Designing a minibinder against the FMN reductase NtaB

A histidine sits in the first turn of a short helix on our target, the mycobacterial FMN reductase (NADH) NtaB. The surface around it offers an isoleucine, a pair of tyrosines and, farther along, several arginines. What should a 68-residue helical binder set against them?

Target sequence: MAHTSTPILPRTDRGNVVPEGDDEFRRAARCLASSVAVISVIDGDKVLAKTVSSFTTVSLLPQLVSVWIGSRSPIAHAAAVAETFAVSVLDASQAHVSIALAEPGSGGLGTEALGIATTAVPSGAVAITGCLSWFDCRVHDLVEGGDHTMVIGQVTTTGRREGNPLVYHDGRYRTLSTPAPERRT

Starting binder: MKSWEEQLEELREMLKEKGGENFKEVFQQAVKVFQKIEDDEEADEAVETFMEILEEFGLDYKLDNILF

Folding the sequences together gives this model.
């Protein structure tokens, strides 16, 4: 049975309240090793894009994937309007791309203003040039989860190249350090 | 012309002066530093250095929030 010995004071950061349990939650969450991906959506003449660590596969039949996006991010709305989007799984050499796209709502400047190259995929959506793999998606559903919205996409086309993934773990970008795989003879 | 190391040190000083109140401005300036580095491995090295700076000031949780 715990006794109160020190008041629990919320910590603020420019108007945000950080609950006490948030630090413990964050420490536990840092044990996850996550792929780093970018969701991108065409919004008029711009490409909106946001780095996420929440990309995952959902279903094989139909082929579904998902990303969680902050519910206040304009990307969830833009995806619903466009009805298509792309997800790019970043390559180990793309931490600088990841951090540049981590700030959502860069005033609608999009990837061109950040000097980040994109490549068209068959639906007319765009993927991040040089990524390890990309998923061309039609919006399947939007699901609320607290302060985030899950965008579920039905995959229509994919592409990939050889390389290694960018990983986010323990508050840092990581790369896999694995010897070249031995082919069994 | 300033190296990316010198530019990041200036950003460290900005964080020190304002106690993190200027995180958004500093973050945006750091991105501009990374964009000027032509070599991908060197750019990623600068990113790692910036993340170490954030950790020194206890601001690394803000990046978690952005990526989460």
């Amino acid at each position: 049975m715990a006794h109160t010995s020190t008041p629990i004071l919320p910590r603020t950061d420019r108007g945000n309240v950080v609950p006490e349990g948030d630090d413990e939650f964050r420490r536990a969450a840092r044990c996850l090793a996550s792929s780093v991906a970018v969701i991108s959506v065409i919004d008029g003449d711009k490409v909106l894009a946001k780095t996420v660590s929440s990309f995952t596969t959902v279903s094989l039949l139909p082929q579904l994937v998902s990303v969680w996006i902050g519910s206040r991010s304009p990307i969830a709305h833009a995806a619903a309007v466009a009805e298509t989007f792309a997800v790019s799984v970043l390559d180990a050499s793309q931490a600088h791309v990841s951090i540049a796209l981590a700030e959502p709502g860069s005033g609608g400047l999009g990837t061109e203003a950040l000097g980040i190259a994109t490549t068209a995929v068959p639906s007319g959506a765009v993927a991040i040039t040089g990524c390890l793999s990309w998923f061309d998606c039609r919006v399947h559903d939007l699901v609320e989860g607290g302060d985030h919205t899950m965008v579920i996409g039905q995959v229509t086309t994919t592409g990939r190249r050889e390389g290694n993934p960018l990983v986010y773990h323990d508050g840092r970008y990581r790369t896999l350090s694995t010897p070249a795989p031995e082919r069994r003879t | 012309m300033k190296s990316w190391e010198e530019q990041l040190e200036e950003l460290r000083e900005m964080l020190k002066e304002k106690g993190g109140e200027n995180f958004k401005e500093v973050f945006q300036q750091a991105v501009k530093v990374f964009q000027k580095i032509e070599d991908d491995e060197e750019a990623d090295e600068a990113v790692e250095t910036f993340m170490e700076i954030l950790e020194e000031f206890g601001l690394d949780y803000k990046l978690d929030n952005i990526l989460f």

All structures here are computer models, and all binding outcomes are predicted from them, not measured. Each candidate adds mutations to the incumbent, the best binder so far, and they carry forward only if it wins.

1. Binder Leu67 rests on target Thr51 and Tyr168, and binder Phe68 on target Phe25. With Leu67His and Phe68Trp, is predicted binding stronger or weaker? Result: Neither; about equal. His67 keeps the backbone pairing with target Ser53 and hydrogen-bonds to target Tyr173, while Trp68 keeps its backbone bond to target His148. Such main-chain bonds may explain the tolerance.

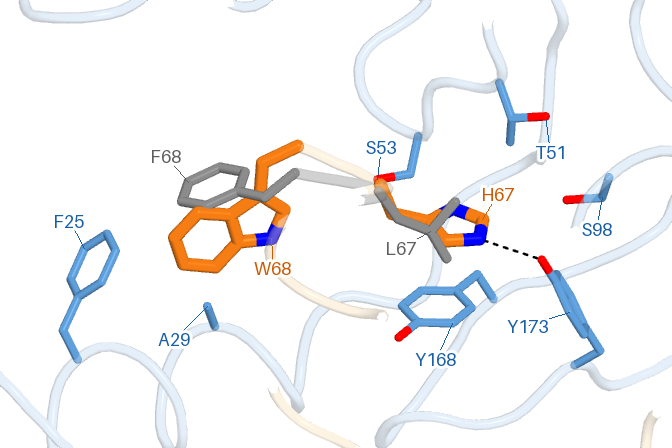
Leu67His and Phe68Trp near target Phe25, Ser53 and Tyr173, with old side chains gray, new ones orange and target residues blue. Throughout, dashed lines are the polar contacts of just the one model drawn; a bond that most other predictions lack is treated as absent in the text.

2. Binder Gly20 lies in a loop with no lasting target contact, and binder Phe34 leans on target Ile99. What do Gly20His and Phe34Met do to affinity? Result: They leave it about unchanged in the prediction. His20 finds no partner either, and Met34 still meets Ile99, apparently an adequate nonpolar substitute for the ring.

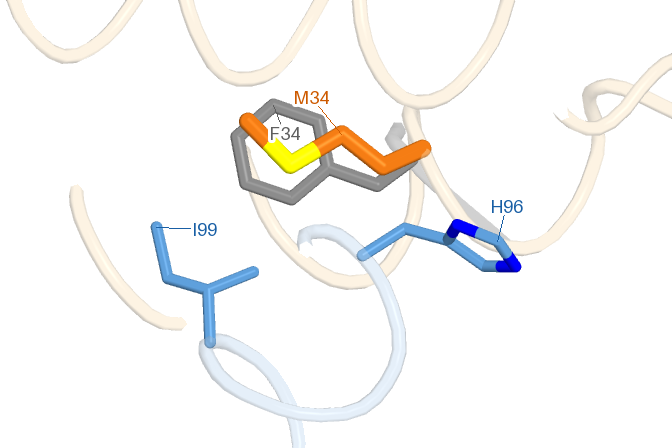
Phe34Met beside target His96 and Ile99.

3. Binder Met51 lies against target Arg172 and Tyr173, and binder Ile66 against target Ala102 and Pro104, its backbone bonded to target Lys50. Are Met51Leu and Ile66Leu worth making? Result: Probably, yes. A large gain in binding is predicted, and this candidate becomes the incumbent. Both leucines keep the same partners, so their contacts do not explain it. Binder Asp64 gains a backbone bond to target Tyr168, perhaps reflecting a better fit, but neither mutation can be credited alone.

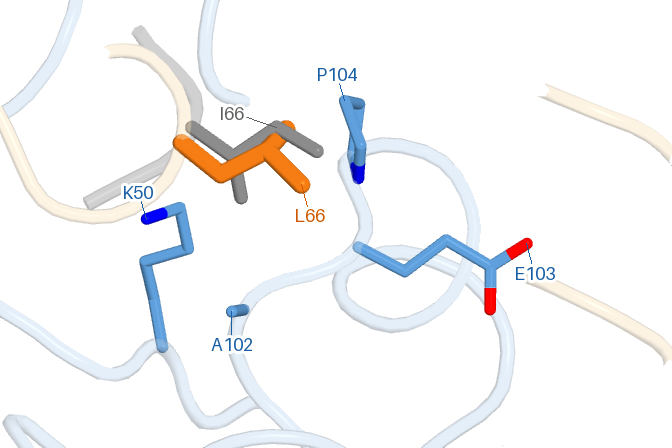
Ile66Leu among target Lys50, Ala102 and Pro104.

4. Binder Gln28 hydrogen-bonds to target Glu103, and binder Leu63 nestles against target Tyr168 and Tyr173. Would a candidate with Gln28Ser and Leu63Ala beat the incumbent? Result: Probably not; it is predicted to fall far short. Ser28 preserves the hydrogen bond, but Ala63 only grazes Tyr168, and the binder shifts. Lost nonpolar bulk against the tyrosines is the likelier cause.

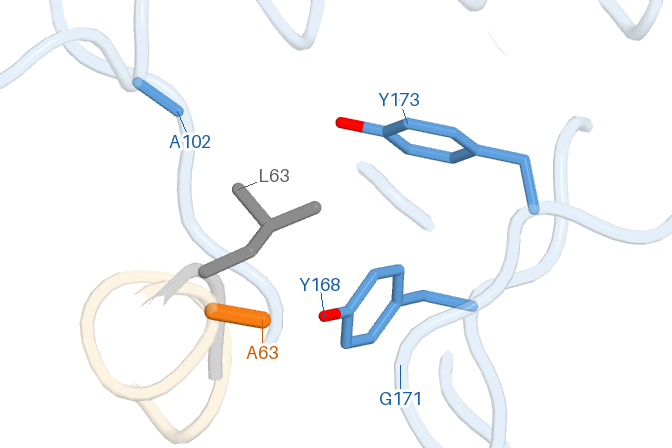
Leu63Ala facing target Tyr168 and Tyr173.

5. Binder Phe27 covers target Ile99 and Glu103. Binder Asp44 hydrogen-bonds to the backbone of target Gln94, Ala95 and His96, and to that histidine's ring. Do Phe27Met and Asp44Ser make binding stronger or weaker? Result: Weaker, by prediction. Met27 hardly reaches Ile99, and Ser44 merely brushes target Ala92 and Ser93. A carboxylate suits the exposed backbone NH groups where a helix begins, so losing this cap plausibly hurts, as may losing the phenyl ring.

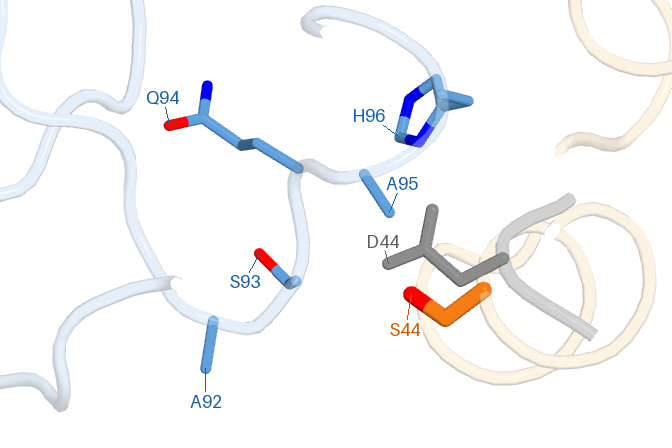
Asp44Ser beside the target stretch from Ala92 to His96.

6. Binder Asp44 caps that helix, binder Asp64 pairs with target Arg30 and bonds to target Tyr168, and binder Leu66 contacts target Ala102 and Pro104. What do Asp44Tyr, Asp64Phe and Leu66Val do to affinity? Result: They lower it sharply in the model. The binder moves, taking Tyr44 to target Tyr173, Phe64 against target Tyr168 and Tyr173, and Val66 to target Phe25. The new packing apparently cannot replace the cap and salt bridge.

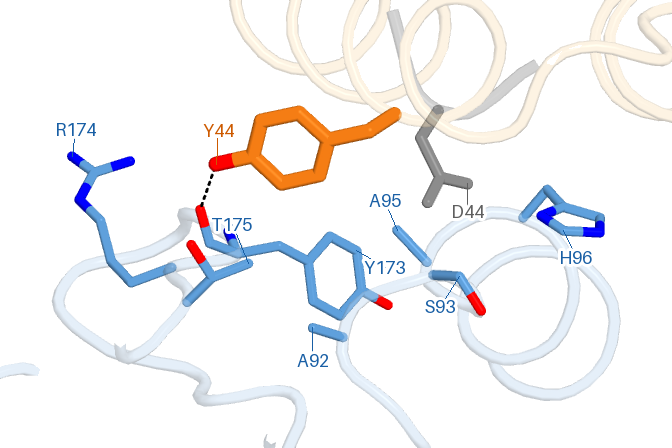
Asp44Tyr with target His96, Tyr173 and Arg174.

7. Binder Leu67 touches target Thr51 and Tyr168 and pairs its backbone with target Ser53, while binder Asp44 holds the cap. Are Asp44Asn and Leu67Arg worth making? Result: Probably not; binding is predicted to fall steeply. The binder sits differently, with Asn44 bonding to the backbone of target Ala92 and Arg67 leaving Ser53 for target Leu32 and Ser34. Either disruption could be responsible, but a similarly shaped neutral amide does not reproduce the cap here.

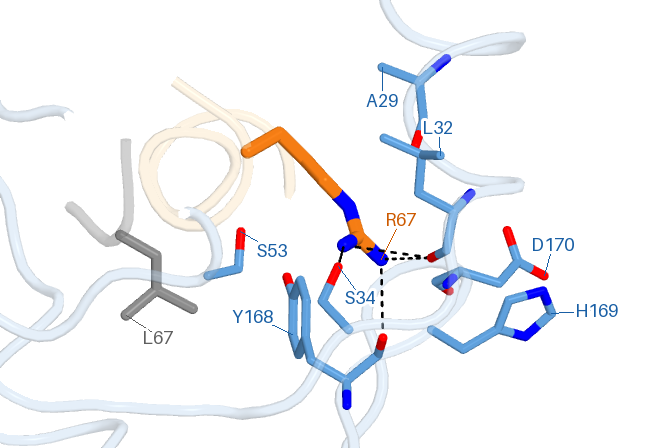
Leu67Arg near target Leu32, Ser34 and Ser53, with the old binder overlaid on the new pose.

8. Binder Glu52 and Asn65 skim target Arg172 and Arg26, respectively, and binder Asp44 grips the turn around target His96. Would Asp44Lys, Glu52Tyr and Asn65Tyr together beat the incumbent? Result: Probably not; weaker binding is expected. The tyrosines settle against those arginines, but Lys44 retains only a glancing contact with target Thr175. Its positive charge is probably a poor match for the helix's partially positive end.

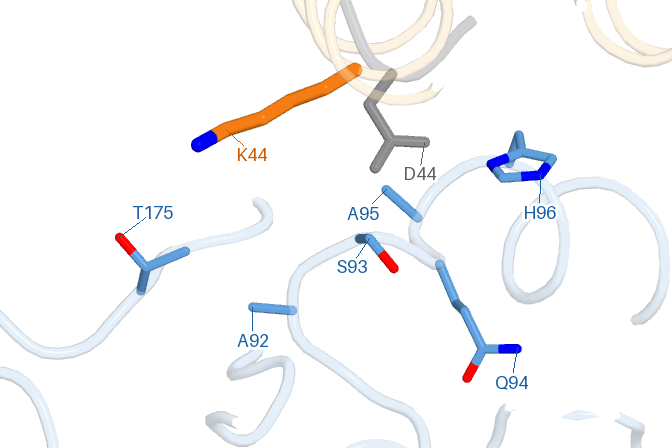
Asp44Lys with target Ala95, His96 and Thr175.

9. Binder Tyr61 just reaches target Arg30, and binder Asp44 caps the target helix. With Asp44Leu and Tyr61Phe, is binding stronger or weaker? Result: Much weaker, as computed. Phe61 lies against target Arg26 and Arg30, but Leu44 scarcely meets target Ala95. Leucine branches like aspartate, yet its side chain accepts no hydrogen bonds, which likely accounts for the loss.

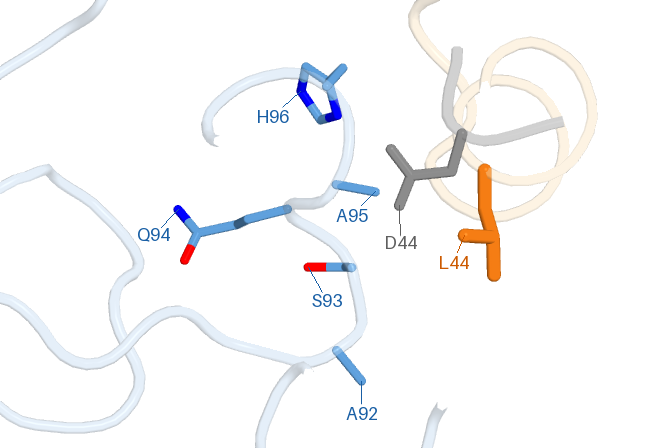
Asp44Leu beside target Gln94, Ala95 and His96.

10. Binder Phe50 grazes target Ile99, and binder Asp64 engages target Arg30 and Tyr168. What do Phe50Val and Asp64Asn do to affinity? Result: They lower predicted affinity greatly. Val50 has no stable contact, and Asn64 still hydrogen-bonds to Tyr168 but forms no salt bridge. The missing charge is a likely cause, although shrinking Phe50 could also loosen the binder's own packing.

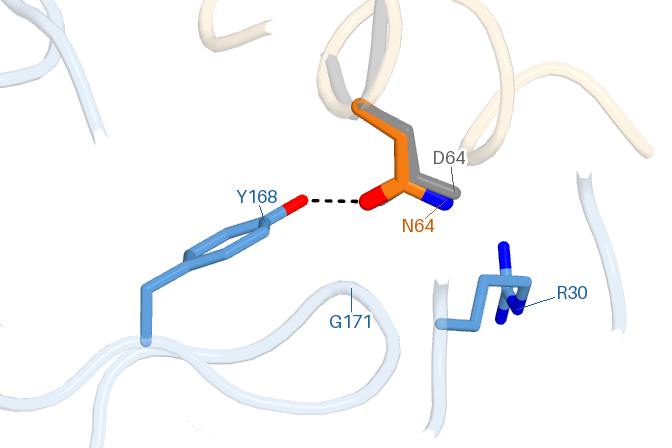
Asp64Asn near target Arg30 and Tyr168.

11. Binder Tyr61 and Asn65 make only faint contact with target Arg30 and Arg26, respectively. Are Tyr61Asp and Asn65Asp worth making? Result: Not for binding; little change is expected, and the incumbent stays. Asp65 forms a salt bridge with Arg26, while Asp61 remains marginal. Elsewhere, binder Glu52 pairs with target Arg172 and binder Leu63 loses target Tyr173, so gains and losses may cancel.

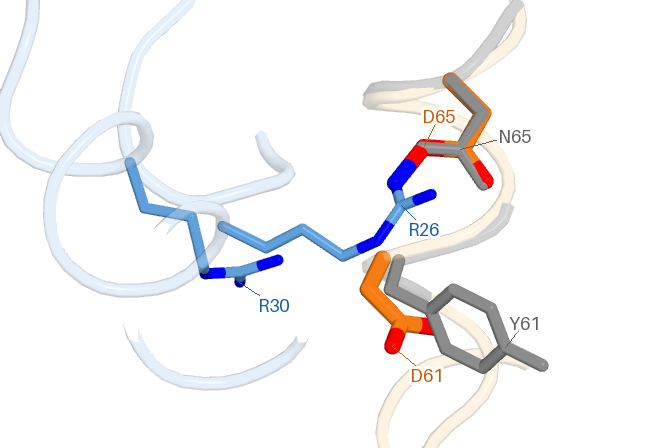
Tyr61Asp and Asn65Asp opposite target Arg26 and Arg30.

12. Binder Val31 touches target Ala100, binder Asp44 provides the cap, and binder Phe68 rests on target Phe25 and His148. Would Val31Phe, Asp44Leu and Phe68Thr beat the incumbent? Result: Probably not; modelled binding falls far short. Phe31 extends to target Leu114, but Leu44 makes only fleeting contacts, and Thr68 keeps just the backbone bond to His148. The lost cap is again a suspect, alongside the lost aromatic packing.

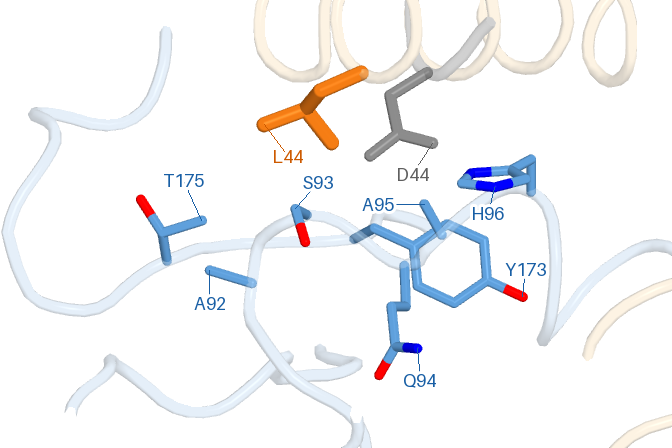
Asp44Leu with target Ala92, Ala95, His96 and Tyr173.

13. Binder Glu52 brushes target Arg172, binder Asp64 pairs with target Arg30, and binder Phe68 meets target Phe25 and His148. With Glu52Asp, Asp64Gly and Phe68Trp, is binding stronger or weaker? Result: Weaker, the model predicts. Asp52 gains a salt bridge to Arg172 and Trp68 stays on Phe25, but Gly64 retains only a backbone bond to target Tyr168. Tryptophan was tolerated earlier, so suspicion falls on glycine, which removes the charge and tends to loosen helices.

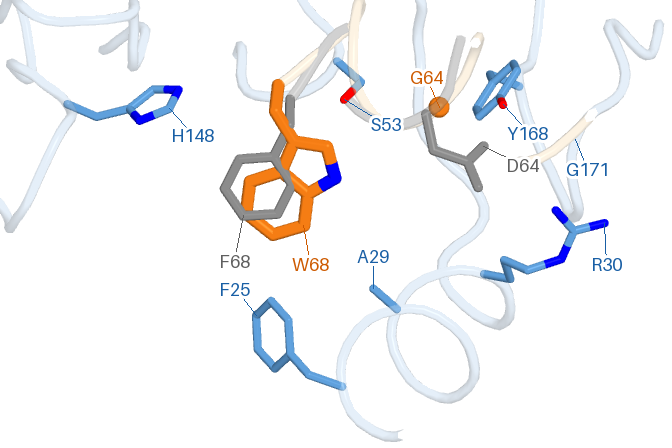
Phe68Trp and Asp64Gly with target Phe25, Arg30, His148 and Tyr168.

14. Binder Leu63 sits against target Tyr168 and Tyr173, and binder Asn65 skims target Arg26. What do Leu63Ile and Asn65Asp do to affinity? Result: They raise predicted affinity, giving a new incumbent. Ile63 keeps Tyr168, binder Leu67 picks up Tyr173, and Asp65 forms a salt bridge with Arg26. That bridge brought no net gain alongside Tyr61Asp, so the benefit may depend on the repacking or on keeping binder Tyr61.

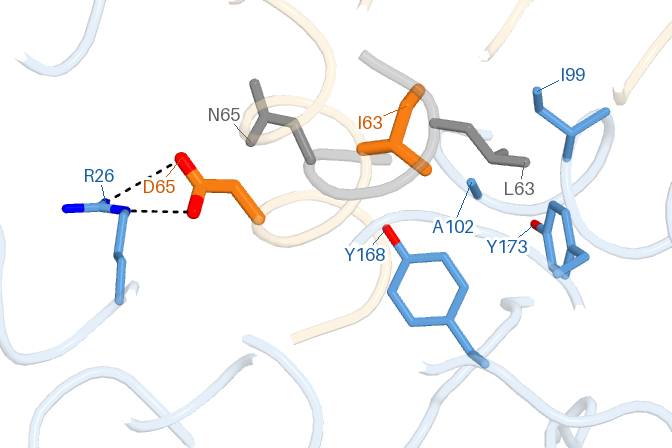
Leu63Ile and Asn65Asp with target Arg26, Tyr168 and Tyr173.

15. Binder Asp64 holds target Arg30 and Tyr168, while binder Leu66 lies on target Ala102 and Glu103, its backbone bonded to target Lys50. Are Asp64Glu and Leu66Glu worth making? Result: Probably not; a large drop in binding is predicted. Glu64 pairs with target Arg26 and Arg30, and Glu66 bonds to target Ser53, Gly70 and His148. However, binder Ile63 loses Tyr168 and binder Asp65 loses Arg26. Those losses, plus the cost of placing a charge against target Val52 and Ile69, may outweigh the new bonds.

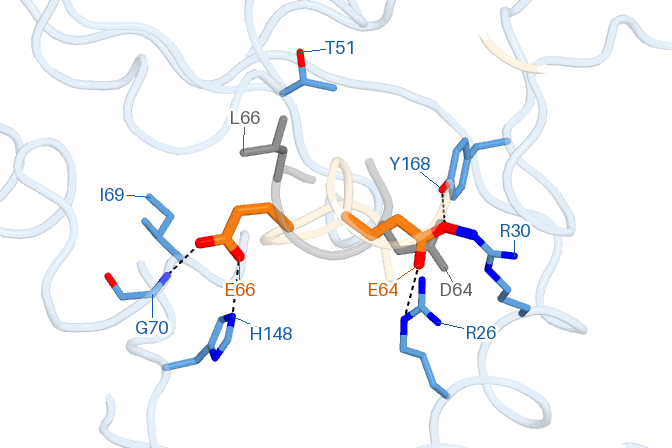
Leu66Glu and Asp64Glu near target Arg26, Arg30, Ile69 and His148, with the old binder overlaid on the new pose.

16. Binder Gln28 currently has no steady partner, binder Gln35 bonds to the backbone of target Leu114, and binder Asp40 bonds to target His96. Would Gln28Arg, Gln35Met and Asp40Ser beat the incumbent? Result: Most likely, yes; stronger binding is predicted, and this candidate takes over. Arg28 forms a salt bridge with target Glu103, and Met35 fits against target His96, Ala100 and Ile116. Together these seem to outweigh the surrendered hydrogen bonds, as Ser40 only brushes His96, though no mutation is tested alone.

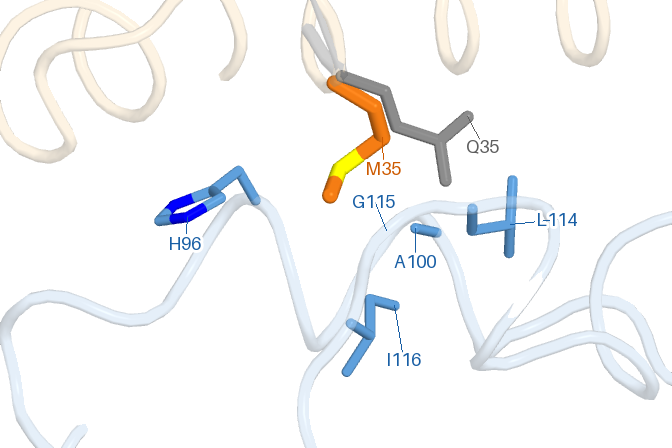
Gln35Met among target His96, Ala100, Leu114 and Ile116.

That candidate is the best overall, with a confidently modelled interface and far better predicted binding than the start. It carries Gln28Arg, Gln35Met, Asp40Ser, Met51Leu, Leu63Ile, Asn65Asp and Ile66Leu.

Final binder: MKSWEEQLEELREMLKEKGGENFKEVFRQAVKVFMKIEDSEEADEAVETFLEILEEFGLDYKIDDLLF

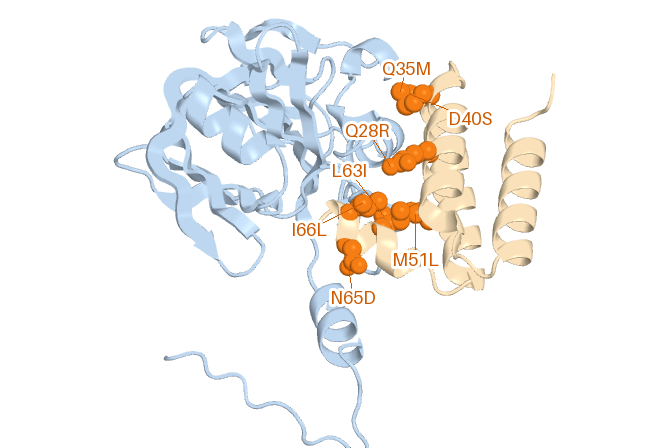
The whole final complex, with the target pale blue, the binder pale orange and side chains that differ from the start as orange spheres.

So what does this target want? The predictions favor aspartate at binder position 44, capping the helix that bears target His96, and at 64, engaging target Arg30 and Tyr168. Every candidate replacing either fares worse, though always with other mutations present. The favored design also sets binder Asp65 against target Arg26 and binder Arg28 against target Glu103.

Around these charges, the predictions favor fitted nonpolar side chains on the binder: methionine at 35, leucine at 51 and 66, and isoleucine at 63, with Phe27 kept on target Ile99. Binder positions 34, 67 and 68 accept methionine, histidine and tryptophan, respectively, and the tail does best with its backbone bonded to target Lys50, Ser53 and His148. The predictions argue against trading the key aspartates for extra packing, shrinking position 63, or putting glutamate at 66 or arginine at 67, even when new contacts appear in exchange.